Substitutions in an antibody Fv against an SMc04008-like domain-containing protein

The binder, an antibody Fv, covered a largely helical surface of an SMc04008-like domain-containing protein from Pseudomonadota. This surface comprised a small hydrophobic patch, acidic and basic side chains, and a proline-containing C-terminal tail. All structures described here, and all gains, losses and neutral outcomes, were computed rather than measured.

Target sequence: MTKISQTDQEKLEAAAFRRLLAHLSERTDVQNIDLMELAGFCRNCLARWYQEAANDAGHALTKEEARQHVYGETYESWQAKHQTGEKKPHP

Starting design: VH: QITLKESGPTLVKPTQTLTLTCTVSGFSISDYLLNWIRQPPGKALEWLGVILRTGGTKYNAAFMSRLTITKDNSKNQVVLTMNNMDPVDTATYYCARTDFLDGHLLLAYWGQGTLVTVSS VL: DIQMTQSPSSLSASVGDRVTITCKASQDIYDDLAWYQQKPGKAPKLLIYDADTRHTGVPDRFSGSGYGTDFTFTISSLQPEDIATYFCQQDSNWRLTFGQGTKLEIK

This is the structural model for those sequences.
Amino acid sequence: MTKISQTDQEKLEAAAFRRLLAHLSERTDVQNIDLMELAGFCRNCLARWYQEAANDAGHALTKEEARQHVYGETYESWQAKHQTGEKKPHP
Amino acid sequence: QITLKESGPTLVKPTQTLTLTCTVSGFSISDYLLNWIRQPPGKALEWLGVILRTGGTKYNAAFMSRLTITKDNSKNQVVLTMNNMDPVDTATYYCARTDFLDGHLLLAYWGQGTLVTVSS
Amino acid sequence: DIQMTQSPSSLSASVGDRVTITCKASQDIYDDLAWYQQKPGKAPKLLIYDADTRHTGVPDRFSGSGYGTDFTFTISSLQPEDIATYFCQQDSNWRLTFGQGTKLEIK
Repeated sequence: MTKISQTDQEKLEAAAFRRLLAHLSERTDVQNIDLMELAGFCRNCLARWYQEAANDAGHALTKEEARQHVYGETYESWQAKHQTGEKKPHP
Repeated sequence: QITLKESGPTLVKPTQTLTLTCTVSGFSISDYLLNWIRQPPGKALEWLGVILRTGGTKYNAAFMSRLTITKDNSKNQVVLTMNNMDPVDTATYYCARTDFLDGHLLLAYWGQGTLVTVSS
Repeated sequence: DIQMTQSPSSLSASVGDRVTITCKASQDIYDDLAWYQQKPGKAPKLLIYDADTRHTGVPDRFSGSGYGTDFTFTISSLQPEDIATYFCQQDSNWRLTFGQGTKLEIK
């Protein structure tokens, strides 16, 4: 029986997460509300989970830094380019 | 102009079924999540449930055995049905639109509310 | 369910005073907290979301802070029109829950 070492398992999980982020970056047509309705999480949830993991490991990661990791840009920039259908009622 | 308006009976007898209708204008309910929330006199707001854009629903577990939320996209209406009413269910009932921003369930638009009294 | 406990339940203050209201969650809700203002006979109005972000059009005298379980709402200089009940709401999951409210009066 082949066992994957703890270190190798973490590398596999990280690679899968990076692929997930890459996939979501290609699917800018999928809004965060679409993900939330379907799966109960969105891109901002992934950023929060990343931030929580970083803080638990002793890194002081801000909310915006975590979002930039997930989105590949500032969240405001991503919203301006891609967010639709959830515009606030008070613009 | 975005508006939400609750309508239905204001007096219900114990054991009867309450039916409230939320009629919406200024947006399509096919594009947003709609909630029902109530507030007993002098008490905290209680979230009852939400109907999703897809028509799926999520209910507060304390009410889910007697609670149904439905909608009719063509009429821009969301309907609350609550069975087996009891005097403790006396409250102002609100419908509210979820404005989903930054991954948060924000209740920025509410109806005026309708007071429903449950008594003999 | 996540219980939200506010303190104090009522508060009397003068125009120009700094007012502070606290909200405690029964479990970690990160920054998934909103603050609402409800005037008598009216529906609630959203003021703060994400613990510290003012909603559009909300005056800057209103602010929020906190993370985890302990949250604070502040009015830096109380105005006469701020008479209302203020309450918090968590949105860490679909089952939204609300604090019991703090009634603010001008003395």

Numbering is sequential along each chain and follows no antibody scheme. Binder residues are marked heavy or light, and all others belong to the target.

Trial 1. Heavy D99->L was predicted to bind better than the starting design. The aspartate, in CDR-H3, had rested against P89 in the tail. With leucine the binder shifted, the new side chain lay against E86, and heavy R97 formed a salt bridge to that glutamate. Removing a negative charge may have made it easier for E86 to approach the loop. This variant became the working design.

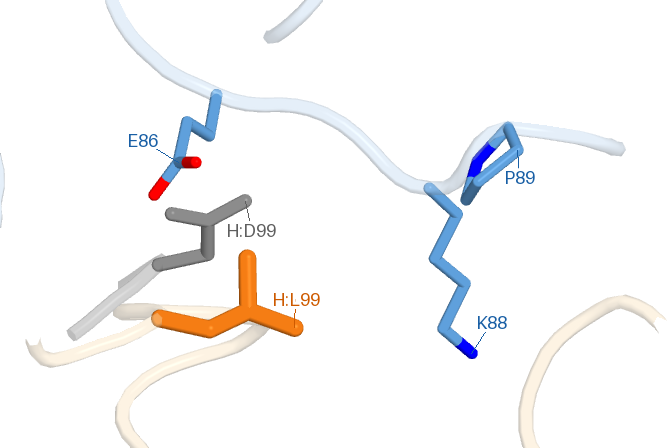
Heavy D99->L with target E86, K88 and P89, showing the old side chain in gray, the new one in orange and target residues in blue. The close-ups each come from a single predicted structure, whose polar contacts are dashed; some don't hold up in repeat predictions, and the text doesn't count them.

Trial 2. Heavy L33->P + heavy F100->L + heavy G103->K + light Y30->K gave a large predicted loss. In the working design, heavy L33 touched I33, heavy F100 covered N32, I33 and M36, heavy G103 grazed M36, C42 and N44, and light Y30 lay against R48 and E52. The variant could not be placed reliably on the target, so no single substitution could be blamed. None was kept.

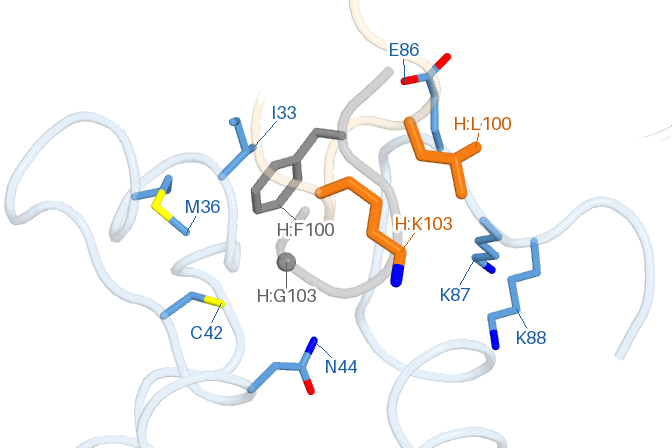
Heavy F100->L + heavy G103->K, overlaid on the earlier design's pose, with target I33, M36, C42 and N44.

Trial 3. Heavy G103->Y was predicted to bind worse and was discarded. Where the CDR-H3 glycine had only brushed M36, C42 and N44, tyrosine pressed against all three. However, the binder moved, separating heavy L99 from E86 and heavy F100 from N32 and I33. In this background, the ring seemed to find room at its neighbours' expense.

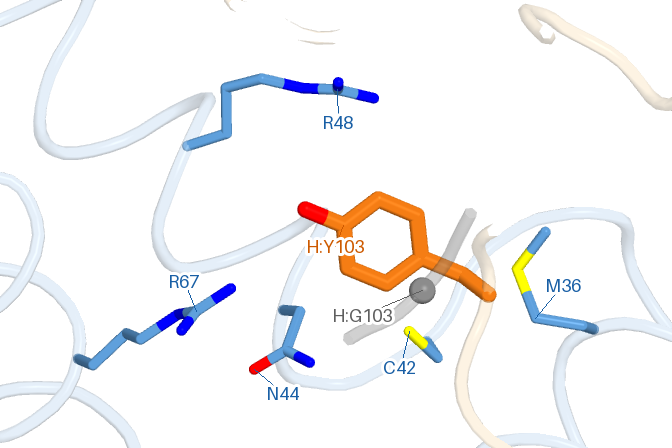
Heavy G103->Y with target M36, C42, N44, R48 and R67.

Trial 4. Heavy R97->T produced a predicted loss. Threonine, short and uncharged, could not replace the salt bridge from the base of CDR-H3 to E86. Heavy Y32 also lost its packing against E86, and heavy D102 its hydrogen bond to Y75. New contacts from heavy F100 to E86 and light D31 to R48 apparently did not compensate, and the arginine stayed.

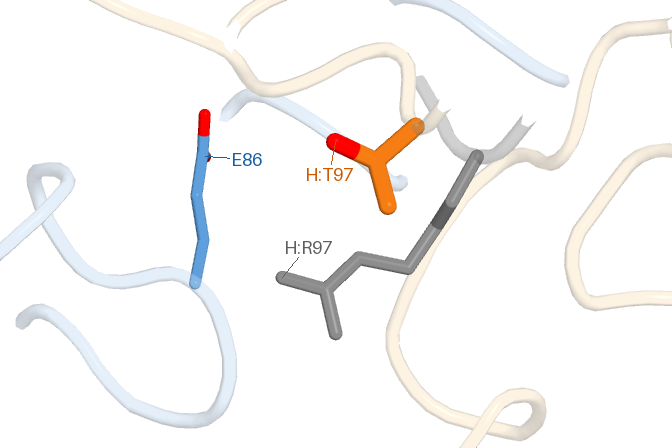
Heavy R97->T with target E86.

Trial 5. With heavy L33->Y, the Fv was predicted to bind worse. The larger CDR-H1 side chain reached E37 as well as I33, and heavy T54 gained a hydrogen bond to E37. Meanwhile, packing was lost between heavy R53 and E37 and between light W94 and M36, suggesting that the ring crowded an already occupied region. Leucine was retained.

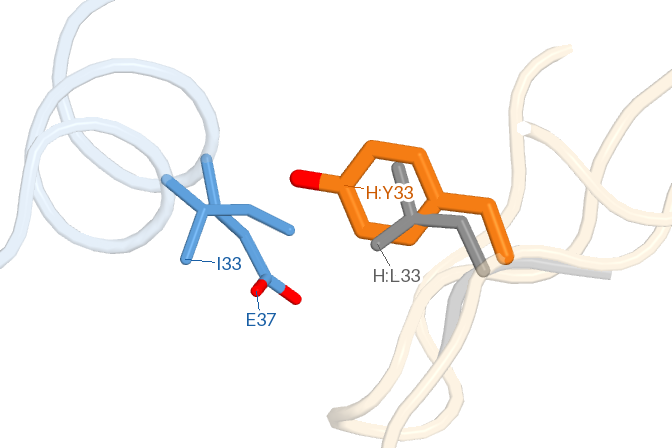
Heavy L33->Y with target I33 and E37.

Trial 6. Heavy L33->P + heavy G103->Y + heavy A108->D + light H55->Y brought a predicted gain. This time heavy Y103 lay against N44, C45 and R48 and hydrogen-bonded to R48. Light Y55, in CDR-L2, reached P89 where histidine had made no lasting contact; aromatic rings often pair well with proline. Heavy P33 only skimmed I33 and E37, and heavy D108, like the alanine, had no stable partner on the target. Elsewhere, heavy T54 hydrogen-bonded to E37, and salt bridges joined heavy D102 to R67 and light D31 to R48. The contrast with trial 3 suggested that the accompanying substitutions mattered, although their shares could not be separated. All four entered the working design.

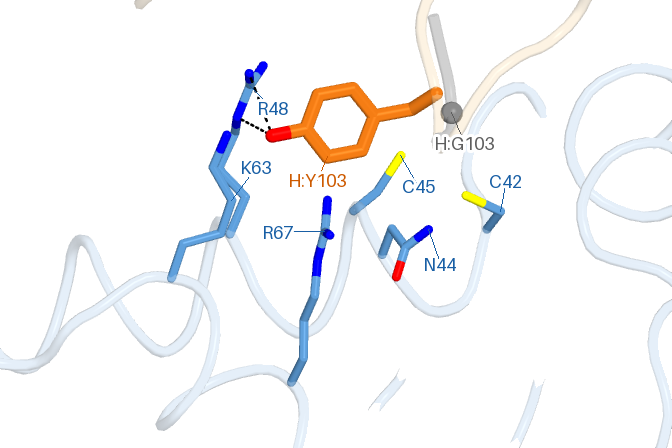
Heavy G103->Y with target N44, C45, R48 and R67.

Trial 7. Heavy Y32->V + heavy L101->R + light D31->L + light Y49->T led to a predicted loss and was dropped. None of the new side chains engaged the target consistently. Gone were the hydrogen bond and packing of heavy Y32 with E86, the contact of heavy L101 with P89, the salt bridges of light D31 to R48 and K63, and a marginal contact of framework residue light Y49 with P89. Any of these could have contributed.

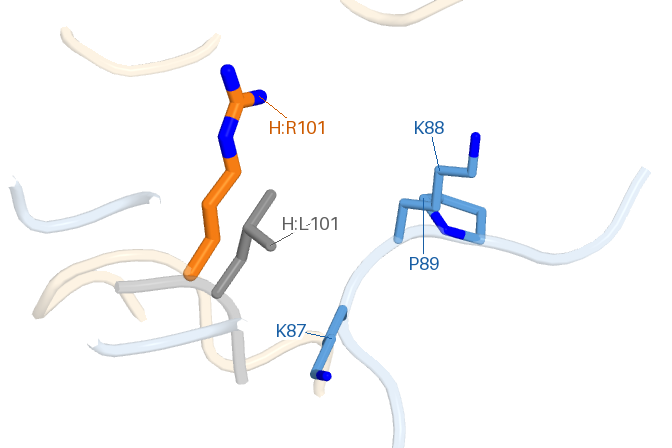
Heavy L101->R with target K87, K88 and P89.

Trial 8. Light Y30->R left predicted binding about the same. The CDR-L1 arginine packed against R48 and E52, as tyrosine had, and added a salt bridge to E52, but brought its positive charge near R48. Heavy D102 exchanged its Y75 hydrogen bond for a salt bridge to K63, while light D31 lost its bridge to K63 and heavy L99 left E86. These effects may have cancelled, and the working design stood.

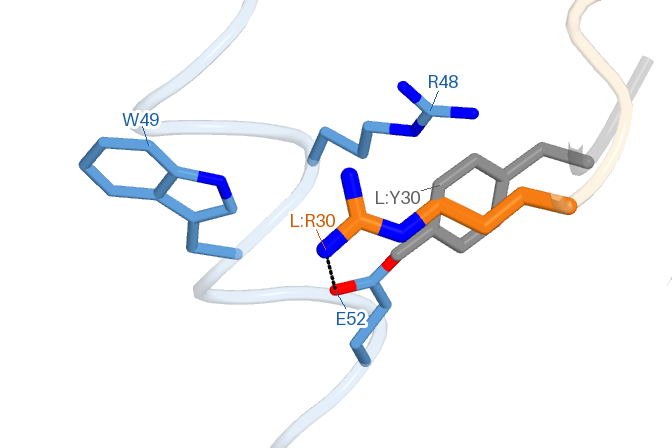
Light Y30->R with target R48, W49 and E52.

Trial 9. Heavy F100->M + heavy Y103->K + heavy D108->A + light Y30->T was predicted to bind far worse and was rejected. It removed three aromatic rings at once: one over N32, I33 and M36, one over N44, C45 and R48, and one over R48 and E52. Heavy D108 had held no regular contact. The combined loss of packing was a plausible cause, but no dependable model of the complex emerged to support this.

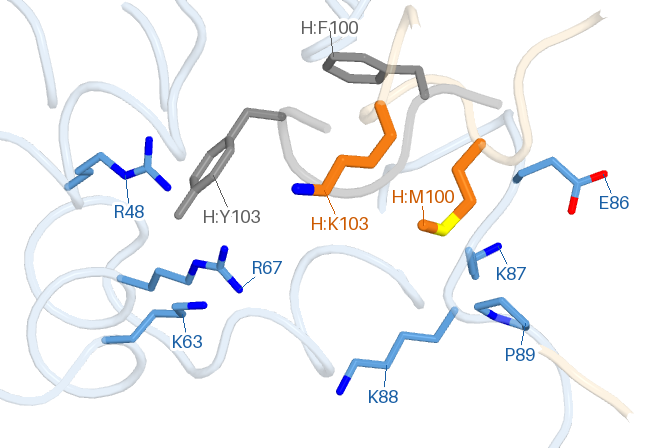
Heavy Y103->K + heavy F100->M, overlaid on the earlier design's pose, with target R48, K63, R67 and E86 to P89.

Trial 10. Heavy F100->H resulted in a predicted loss. Histidine still met N32, I33 and M36 and also reached C42, so the difficulty was probably chemical: a polar imidazole suits isoleucine and methionine less well than a phenyl ring does. Other contacts also rearranged, with heavy D102 trading Y75 for new interactions with N44 and K63. Phenylalanine was kept.

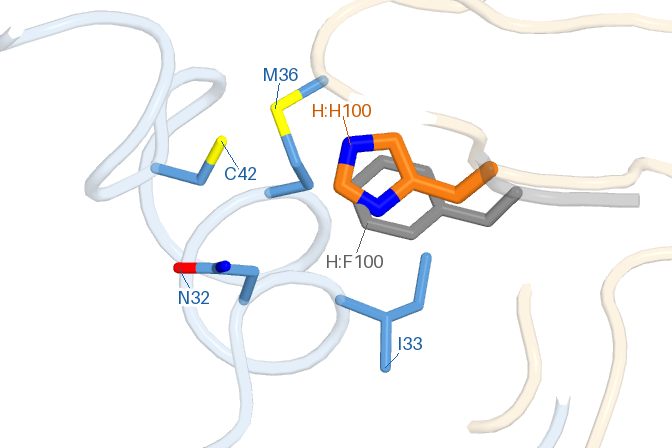
Heavy F100->H with target N32, I33, M36 and C42.

Trial 11. For heavy R53->H + heavy L99->I + heavy F100->N + heavy Y103->L, the predicted loss was large. Heavy R53, in CDR-H2, had formed salt bridges to D34 and E37, which a shorter, mostly neutral histidine would be unlikely to reproduce. The other three positions had supplied much of the CDR-H3 packing. The variant's placement was too uncertain to show which contacts survived, and it was set aside.

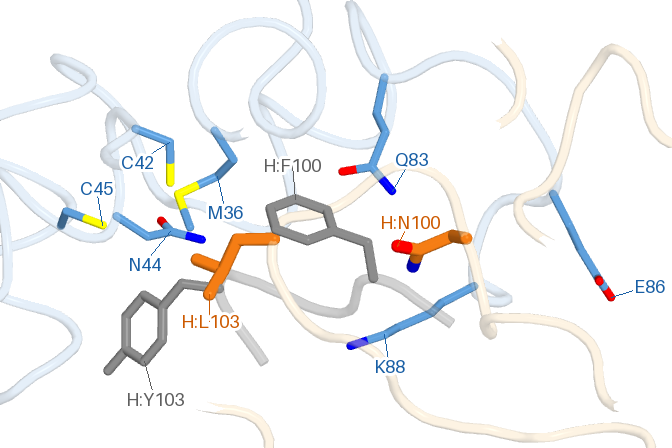
Heavy Y103->L + heavy F100->N with target M36, C42, N44, C45 and E86.

Trial 12. Heavy Y103->K was predicted to bind better and was carried into the working design. Lysine kept the packing against C45 and R48 and added M36, while giving up N44 and the hydrogen bond to R48. Heavy D102 gained packing against Y75. A slim, flexible chain may have fitted better than a ring, although the contacts did not explain why its charge was tolerated beside R48. The same lysine had appeared in trials 2 and 9, showing that a poor combination can contain a useful substitution.

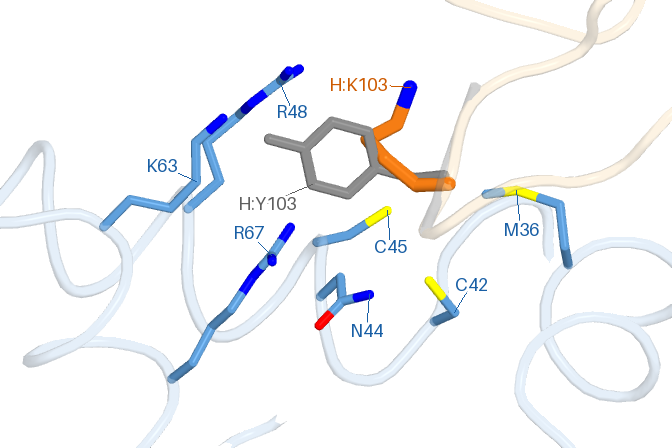
Heavy Y103->K with target M36, N44, C45 and R48.

Trial 13. Light Y30->K made no appreciable difference to predicted binding and was not adopted. Lysine preserved the tyrosine's packing against R48 and E52 and formed a salt bridge to E52. As with arginine, the added ion pair brought no net benefit, perhaps because it only repaid the cost of drawing two charges away from water.

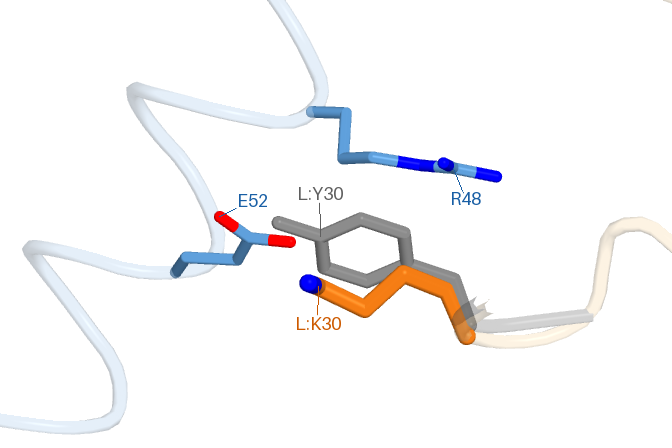
Light Y30->K with target R48 and E52.

Trial 14. Heavy D102->S caused a large predicted loss. Serine preserved the backbone hydrogen bond with N44, but the salt bridge to R67 became a simple hydrogen bond, and both packing and hydrogen bonding with Y75 disappeared. Light W94 also lost its hydrogen bond to the M36 backbone. The CDR-H3 carboxylate appeared to hold R67 and Y75 together in a way that one neutral hydroxyl could not, and it was retained.

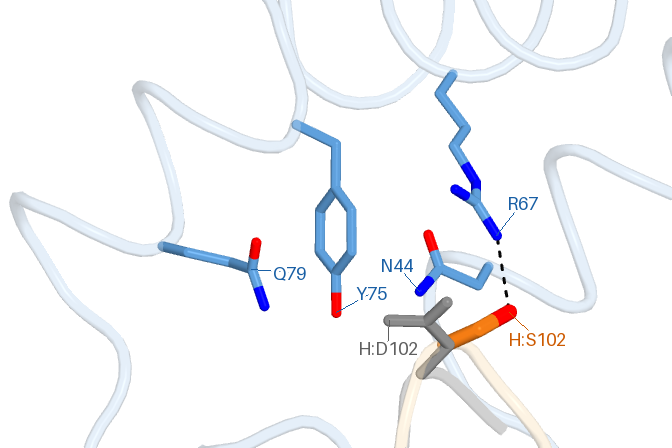
Heavy D102->S with target N44, R67, Y75 and Q79.

Trial 15. With heavy L99->S, the Fv was predicted to bind far worse. Serine lost the leucine's contact with E86, and the binder shifted. Heavy L101 left K88, heavy D102 lost its hydrogen bond to Y75, and heavy T54 its backbone hydrogen bond with E37. Together with trial 1, this suggested that leucine contributed nonpolar bulk that steadied the loop, beyond merely removing a charge. The working design was unchanged.

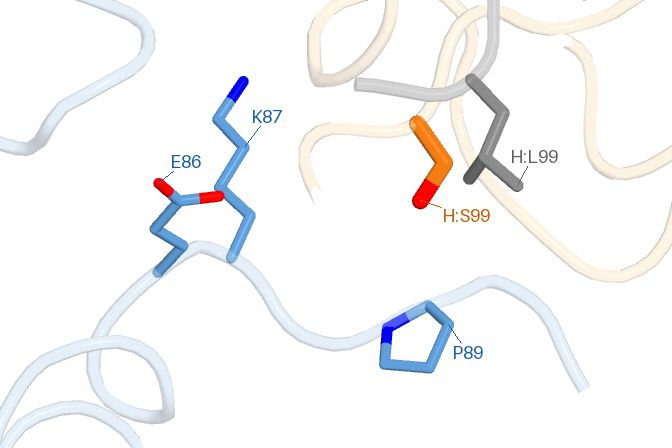
Heavy L99->S with target E86, K87 and P89.

The best design overall was that of trial 12, which differed from the start by heavy L33->P + heavy D99->L + heavy G103->K + heavy A108->D + light H55->Y. It was predicted to bind far better than the starting design, and its interface was modelled with moderate confidence.

Final design: VH: QITLKESGPTLVKPTQTLTLTCTVSGFSISDYPLNWIRQPPGKALEWLGVILRTGGTKYNAAFMSRLTITKDNSKNQVVLTMNNMDPVDTATYYCARTLFLDKHLLLDYWGQGTLVTVSS VL: DIQMTQSPSSLSASVGDRVTITCKASQDIYDDLAWYQQKPGKAPKLLIYDADTRYTGVPDRFSGSGYGTDFTFTISSLQPEDIATYFCQQDSNWRLTFGQGTKLEIK

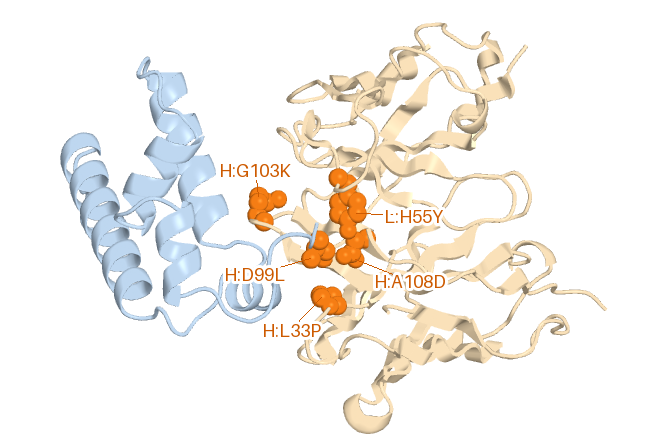
The whole final complex, with the target in pale blue, the binder in pale orange and side chains that differ from the start as orange spheres.

The predictions favored an interface centred on CDR-H3: arginine at heavy 97 and nonpolar leucine at heavy 99 toward E86, a hydrophobic ring at heavy 100 over I33 and M36, and a carboxylate at heavy 102 for R67 and Y75. At heavy 103, flexible lysine was preferred to tyrosine. Around this centre, the models placed heavy R53 against acidic D34 and E37, light D31, light D32 and light D50 against the basic pair R48 and K63, and heavy Y32, heavy L101 and light Y55 along the tail, although none of these was tested alone. Light 30 accepted tyrosine, arginine or lysine about equally. The predictions disfavored small polar residues at heavy 97, 99 and 102, a polar ring at heavy 100, and added bulk, such as tyrosine at heavy 33, that made new contacts while displacing those of its neighbours.